# Fitting a nanobody to a LuxR-type helix-turn-helix protein

A surface that mixes greasy side chains with charged ones poses an awkward chemical problem. A binder gains by shielding the nonpolar groups from water, but pays for every charge or backbone amide it buries without a partner. The site here was such a mixture, spread over helices and loops of an HTH luxR-type domain-containing protein from an unclassified Saccharothrix.

The target sequence, possibly one domain of that protein, was: MIAETAGTGSHENAPEDAKSPALSQREEQVLRHVARGLTHGQIARILGISQHTVDTYIKRIRTKMTLGNKAELTRAALEYEAALT

The starting nanobody (VHH) was: QVQLQESGGGLVQAGGSLTLSCAVSGLTSRIFDMGWFRQAPGKEREFVAAIAYIGGNTYYTDSVKGRFTISRDNAKNTVFLQMNSLKPEDTAVYYCAASRRILGKYAYEEDLYDYWGQGTQVTVSS

Co-folded model of the target and the binder:
């Protein structure tokens, strides 16, 4: 029996763009910080959110962009950063 | 703004091949995902294929897998749809579309695309 309460912190932890299938502005911000080589804890401090929330954004990014591992995530982050310049 | 222009449509016999092109012009710096949709007479527009600029992943509707290939040139100004083993049911107006957002695996959602071409007719005769 799984008693995990998945929805208890939904509005404050990873809000608004959770329902949108496209990459959100917050998810793009997280992706840029990944390109800078920051740890999840460092990203959390910069954005003023919990590390669990950053982990949630990273999972959403990986799912939305079909990135199977950390190396693919890092490459995508670097490509995104390069596309902005 | 951004303009999309399809080309390469026409009449082809069943079993034949066509290559569609979509030229992107204007302010293109934040065009991330591009795709092809099609609308057959009397039907709603449906997703065909998409390609992500970031990561290069491609996505296809089931009915075209193994027959159609989406690709992009290195300059990201042109997207192609290579259509092989064409069937009469592939007859449709084909539309190119582009998004300013990274859509990823949700690139099948037409409501997420910001820019649309005028369409090019593909007719596959028996």
């Amino acid at each position: 029996m799984i008693a995990e309460t998945a929805g208890t912190g939904s509005h404050e932890n990873a809000p608004e763009d959770a329902k949108s299938p496209a990459l959100s502005q917050r998810e793009e911000q997280v992706l840029r910080h990944v390109a800078r080589g920051l740890t999840h804890g460092q990203i959390a401090r910069i954005l003023g959110i919990s590390q669990h929330t950053v982990d949630t954004y990273i999972k959403r990014i990986r799912t939305k962009m079909t990135l199977g591992n950390k190396a693919e995530l890092t490459r995508a982050a670097l490509e995104y950063e390069a596309a902005l310049t | 703004q951004v303009q999309l222009q399809e080309s390469g449509g026409g009449l082809v016999q069943a079993g034949g091949s066509l290559t569609l092109s979509c030229a992107v012009s204007g302010l293109t710096s934040r065009i991330f995902d591009m795709g092809w949709f099609r609308q057959a007479p009397g039907k709603e527009r449906e997703f065909v294929a998409a390609i992500a600029y970031i990561g290069g992943n491609t996505y296809y509707t089931d009915s075209v897998k193994g027959r159609f290939t989406i690709s992009r040139d290195n300059a990201k100004n042109t997207v192609f749809l290579q259509m092989n083993s064409l069937k009469p049911e592939d007859t449709a107006v084909y539309y190119c579309a582009a998004s300013r957002r990274i859509l990823g695996k949700y690139a099948y959602e037409e409501d997420l695309y910001d820019y649309w071409g005028q369409g090019t007719q593909v007719t596959v005769s028996s």

Residues are numbered sequentially along each chain, without an antibody numbering scheme. Every structure and every change in binding came from computation, not experiment. A script chose the mutations and applied them to the parent sequence, meaning the best design so far. Mutations always refer to the nanobody, whose starting sequence could not be placed reliably on the target.

## 1. I54->R and L112->W

I54->R in CDR2 and L112->W in CDR3 were together predicted to be harmful. Both introduced larger side chains, one charged and one aromatic. Neither this design nor the start had a dependable pose, so contacts could not explain the decline. The start remained the parent sequence.

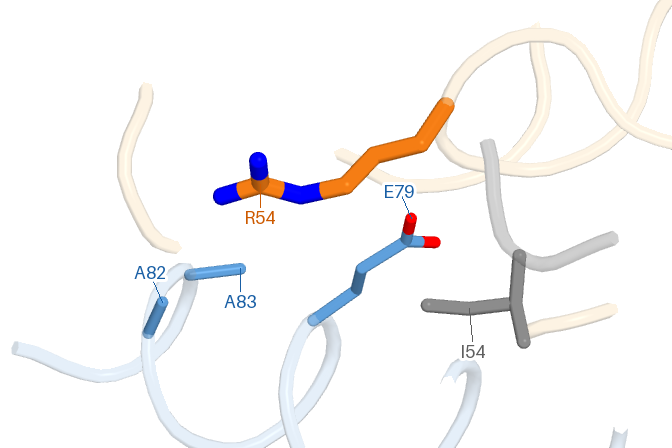
I54->R with target E79, A82 and A83, the old binder laid onto the new pose; in the close-ups, old side chains are gray, new ones orange and target residues blue. Each close-up shows one of several predicted models, with close polar atoms joined by dashes; a bond that most other predictions lack is treated as absent in the text.

## 2. Y53->L and L103->F

With Y53->L in CDR2 and L103->F in CDR3, the nanobody was more likely to bind, by the model. A credible pose emerged, in which F103 rested on target A22 while L53 only grazed target E79. A flat ring may be a good cover for alanine's small methyl group, although either mutation could have driven the gain. This design became the parent sequence.

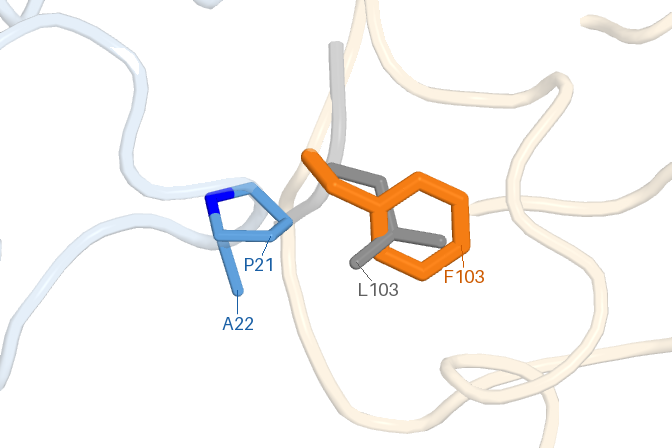
L103->F with target P21 and A22.

## 3. R101->S, I102->L and G104->Y

The CDR3 mutations R101->S, I102->L and G104->Y were predicted to be very harmful. In the parent sequence, R101 lay against target A22 and G104 brushed target K64. I102 hydrogen-bonded backbone to backbone with target L23 and packed against L23, M65 and Y80. The variant had no reliable pose. Shortening R101 may have removed useful packing, or tyrosine may have crowded a spot that suited glycine. None of the three was kept.

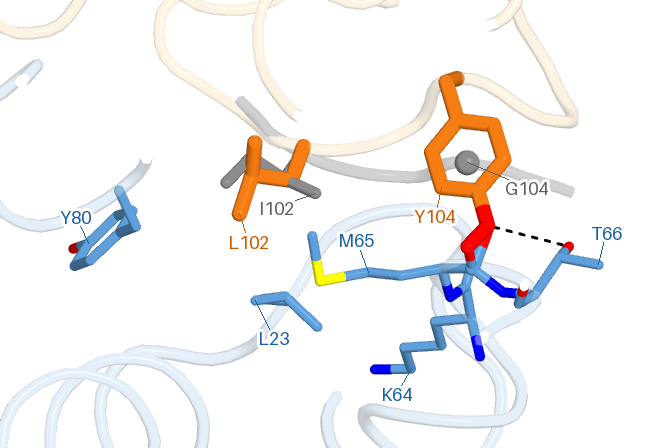
I102->L and G104->Y with target L23, K64, M65, T66 and Y80.

## 4. I54->V, I102->L and K105->R

Combining I54->V in CDR2 with I102->L and K105->R in CDR3 was predicted to be harmless, with no clear benefit. I54 had packed against target M65, A76, E79 and Y80, whereas the smaller valine reached only A76 and Y80. L102 kept isoleucine's contacts and added target E28. R105, like the lysine, lay along target T63 and K64 and hydrogen-bonded to the K64 backbone.

Small gains and losses may have cancelled, and the parent sequence stayed as it was. Since leucine was tolerated here, it was an unlikely sole cause of the loss in design 3.

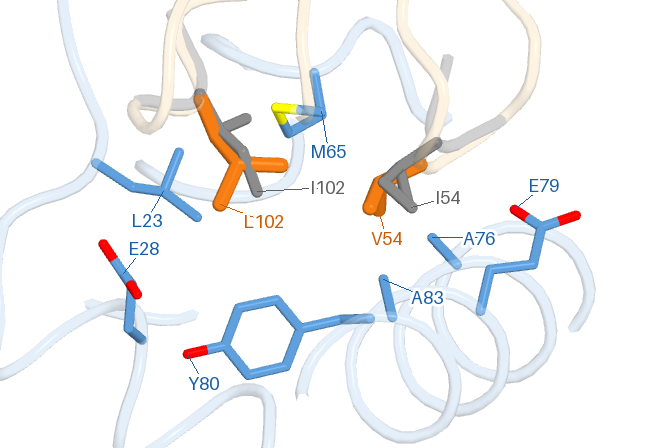
I102->L and I54->V with target L23, E28, M65, A76, E79 and Y80.

## 5. N57->K, K105->R and E109->R

N57->K in CDR2, together with K105->R and E109->R in CDR3, was predicted to be helpful. N57 had hydrogen-bonded to the backbone of target M65 and T66. Lysine instead laid its hydrocarbon stem against T66 and formed a salt bridge with target E72. Position 105 kept its contacts, and position 109 still only skimmed target P21.

The new charge pair was the most visible explanation, though it was not tested alone. All three mutations entered the parent sequence.

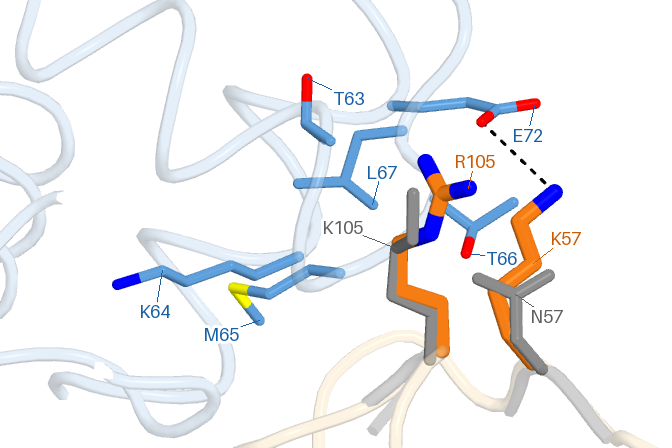
K105->R and N57->K with target T63, K64, M65, T66 and E72.

## 6. F103->P, Y106->I and R109->Q

After F103->P, Y106->I and R109->Q, all in CDR3, the model rated binding far less likely. F103 had covered target A22 and Y106 had packed against target P21, which R109 touched only lightly. No convincing pose remained. Aromatic rings often stack well on proline, so losing both rings beside this target loop was a plausible cause. The new proline could also have distorted CDR3. The design was discarded.

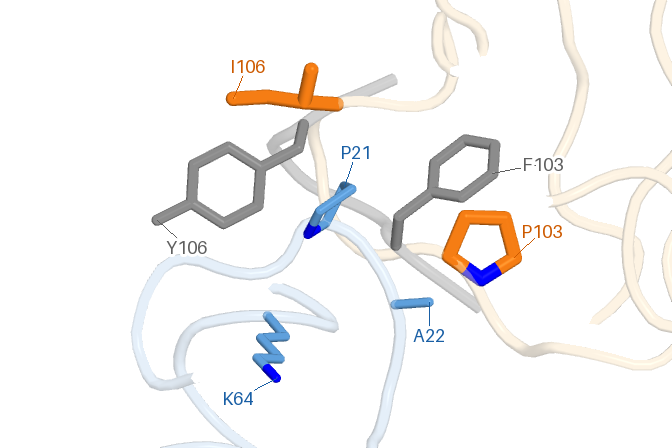
F103->P and Y106->I with target P21, A22 and K64.

## 7. I54->F, R105->F and L112->M

I54->F in CDR2, with R105->F and L112->M in CDR3, was predicted to be strongly harmful. The model could no longer settle on a pose. Previously, I54 had nestled among target M65, A76, E79 and Y80, R105 had run along target T63 and K64, and L112 had met target P21. A rigid ring may have been too bulky at 54 or a poor substitute for the flexible, charged chain at 105. The parent sequence was retained.

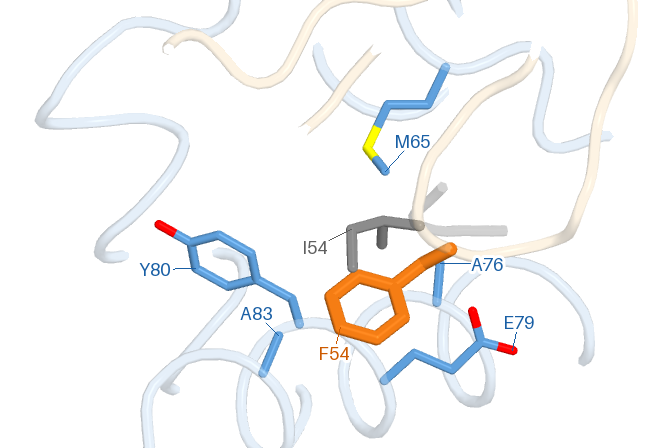
I54->F with target M65, A76, E79 and Y80, the variant laid onto the earlier design's pose.

## 8. A52->G, K57->R and F103->L

The design carrying A52->G and K57->R in CDR2 and F103->L in CDR3 was much less likely to bind, by the model. Position 52 had no stable target contact before or after. R57 preserved the E72 salt bridge and T66 packing, and even added a hydrogen bond to the target's T66 backbone.

However, nanobody Y59 stopped packing on T66, and L103 only brushed target P21, A22 and K64, where phenylalanine had sat firmly on A22. Lost packing may have outweighed the extra hydrogen bond. These mutations were dropped.

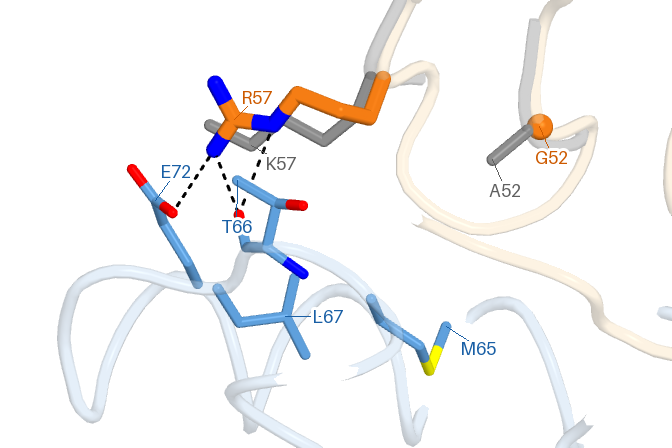
K57->R and A52->G with target M65, T66, L67 and E72.

## 9. I54->V, F103->L and R105->G

A large predicted harm followed I54->V in CDR2 plus F103->L and R105->G in CDR3. The design lacked a trustworthy pose. Each mutation trimmed a packing side chain: I54 against the target's helical patch around A76, F103 against A22, and R105 against T63 and K64. Valine had been tolerated in design 4, so suspicion fell more on the CDR3 changes or their cumulative effect. The parent sequence stood.

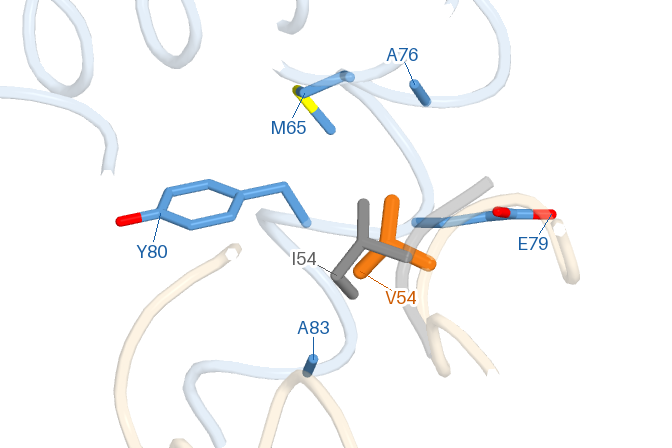
I54->V with target M65, A76, E79, Y80 and A83.

## 10. R30->W, F103->M and L112->I

R30->W in CDR1, alongside F103->M and L112->I in CDR3, made binding far less likely, by the model. R30 had packed against target L84, but tryptophan found no lasting contact. M103 merely grazed target P21, A22 and K64, while I112 preserved leucine's packing on P21. Methionine thus resembled leucine at 103, suggesting that ring shape mattered beyond hydrophobicity, though the loss at 30 could also have contributed. Nothing was carried forward.

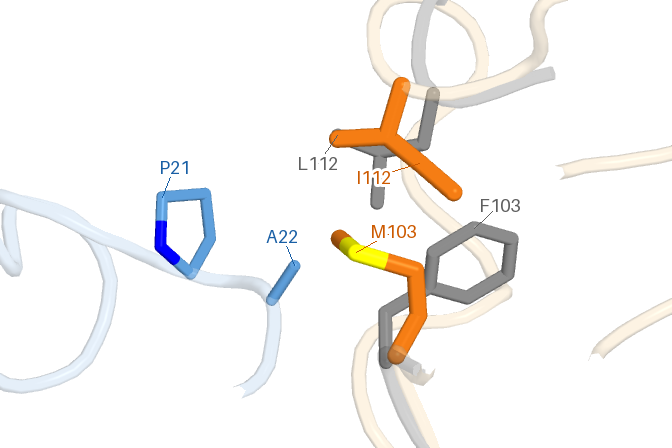
F103->M and L112->I with target P21 and A22.

## 11. I102->L and A107->G

The CDR3 pair I102->L and A107->G was predicted to be helpful. L102 retained the backbone hydrogen bond with target L23 and the packing on L23, M65 and Y80, and again reached target E28. Leucine branches farther from the backbone than isoleucine, which may have suited this space. Position 107 made no steady contact as either residue, but glycine could have let the loop relax. Both mutations joined the parent sequence.

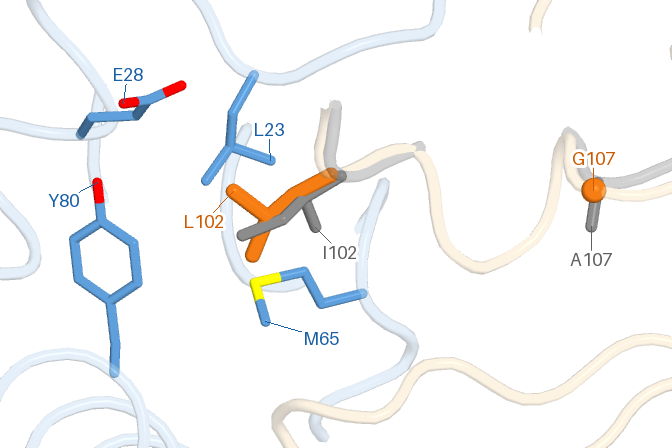
I102->L and A107->G with target L23, E28, M65 and Y80.

## 12. L102->I and R105->G

By the model, L102->I and R105->G in CDR3 left the nanobody much less likely to bind. I102 gave up the contact with target E28. G105 lost the packing on target T63 and K64 and the backbone hydrogen bond, and only brushed K64 and T66. Elsewhere, nanobody K57 lost its E72 salt bridge and Y59 its T66 packing, although R30 gained a salt bridge with E28.

Glycine can form backbone hydrogen bonds, so the long side chain had perhaps been holding the loop in position, and CDR2 with it. The parent sequence was unchanged.

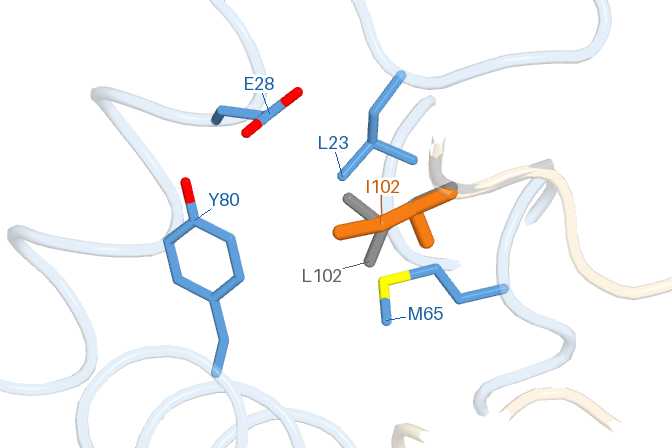
L102->I with target L23, E28, M65 and Y80.

## 13. Y59->P and R109->G

Y59->P in CDR2 and R109->G in CDR3 were predicted to be severely harmful. Y59 had both hydrogen-bonded to target T66 and packed against it, whereas R109 had only slight contact with target P21. The variant could not be placed with confidence. Proline lacks tyrosine's aromatic face and hydroxyl and can disrupt a strand, making it the likelier culprit. Neither mutation was kept.

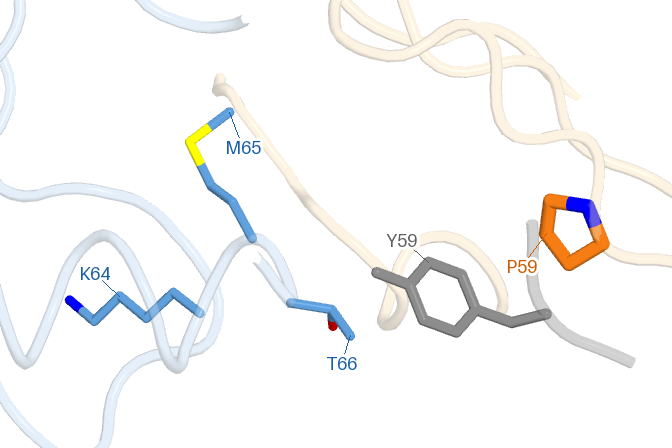
Y59->P with target K64, M65 and T66.

## 14. I54->Y and Y106->W

For I54->Y in CDR2 with Y106->W in CDR3, the predicted effect was very harmful. No dependable pose survived. Both mutations enlarged residues that already packed on the target, I54 against M65, A76, E79 and Y80, and Y106 against P21. As in design 7, a ring at 54 may have overfilled the space, though tryptophan could have shared the blame. The design was set aside.

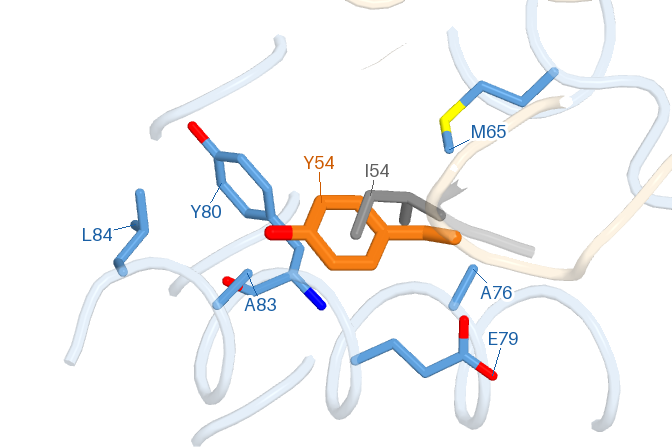
I54->Y with target M65, A76, E79 and Y80, the variant laid onto the earlier design's pose.

## 15. I54->V and K57->S

Two CDR2 mutations, I54->V and K57->S, gave a design far less likely to bind, by the model. V54 still packed on target M65, A76 and Y80 but lost E79. Serine, short and neutral, lost the salt bridge with target E72 and only grazed M65 and T66. Nanobody Y59 also lost its T66 packing, while F32 gained contact with target A83. Given valine's tolerance in design 4, removing the lysine seemed the larger problem. The parent sequence stayed in place.

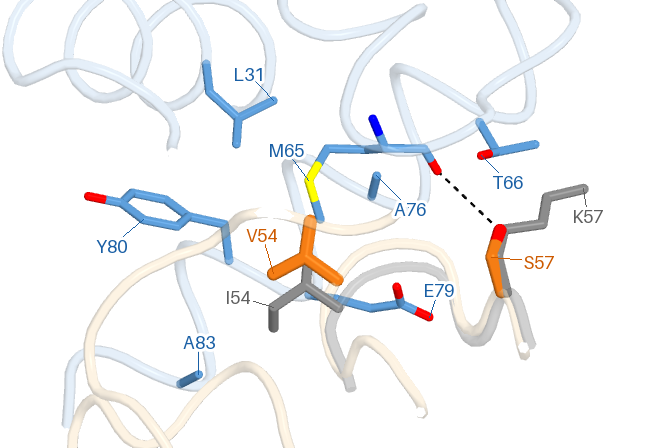
I54->V and K57->S with target M65, T66, A76, E79 and Y80.

## 16. Y59->N and R105->S

Introducing Y59->N in CDR2 and R105->S in CDR3 was predicted to be highly harmful. The pose became unreliable. Y59 had engaged target T66, and R105 the nearby T63 and K64. Both replacements could still form hydrogen bonds, but probably lacked the reach and surface to pack on this stretch. They were not adopted.

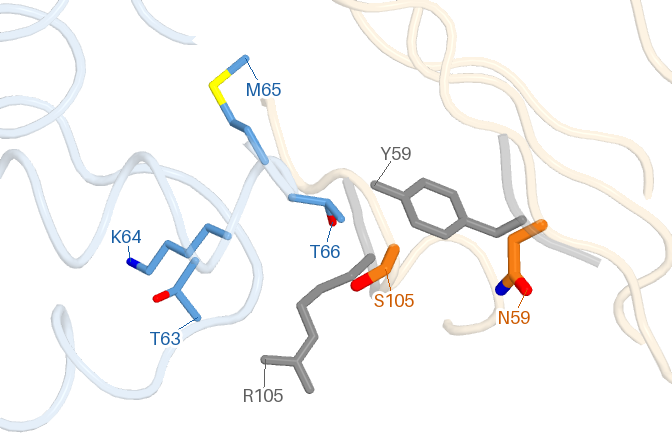
R105->S and Y59->N with target T63, K64, M65 and T66.

## What this target wants from a binder

Design 11 was the best overall, with a confidently modelled interface, and was far more likely to bind than the start, by the model. It carried Y53->L, N57->K, I102->L, L103->F, K105->R, A107->G and E109->R.

Its sequence was: QVQLQESGGGLVQAGGSLTLSCAVSGLTSRIFDMGWFRQAPGKEREFVAAIALIGGKTYYTDSVKGRFTISRDNAKNTVFLQMNSLKPEDTAVYYCAASRRLFGRYGYREDLYDYWGQGTQVTVSS

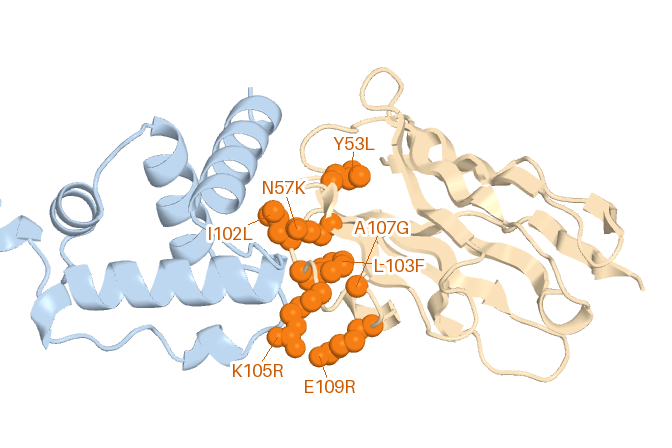
The whole final complex, with the target pale blue, the binder pale orange and side chains that differ from the start as orange spheres.

The predictions favored medium-sized aliphatic side chains at the core. Nanobody I54 packed against target M65, A76, E79 and Y80, while L102 met L23, E28, M65 and Y80 and paired with the L23 backbone. Along the target's P21–A22 loop, they favored aromatic F103 and Y106, supported by R101 and L112.

On the polar side, the preferred side chains could pack as well as pair. These were lysine at 57 for target T66 and E72, tyrosine at 59 for T66, and arginine or lysine at 105 for T63 and K64. Nanobody R30 on target L84, F32 on Y80 and a hydrogen bond from the G55 backbone to E79 completed the interface.

The predictions argued against bulky residues at 54, short ones at 57, 59 or 105, and giving up the ring at 103. An extra hydrogen bond or salt bridge did not rescue designs that lost packing. Because every design changed several residues at once, these position-by-position preferences remained inferences.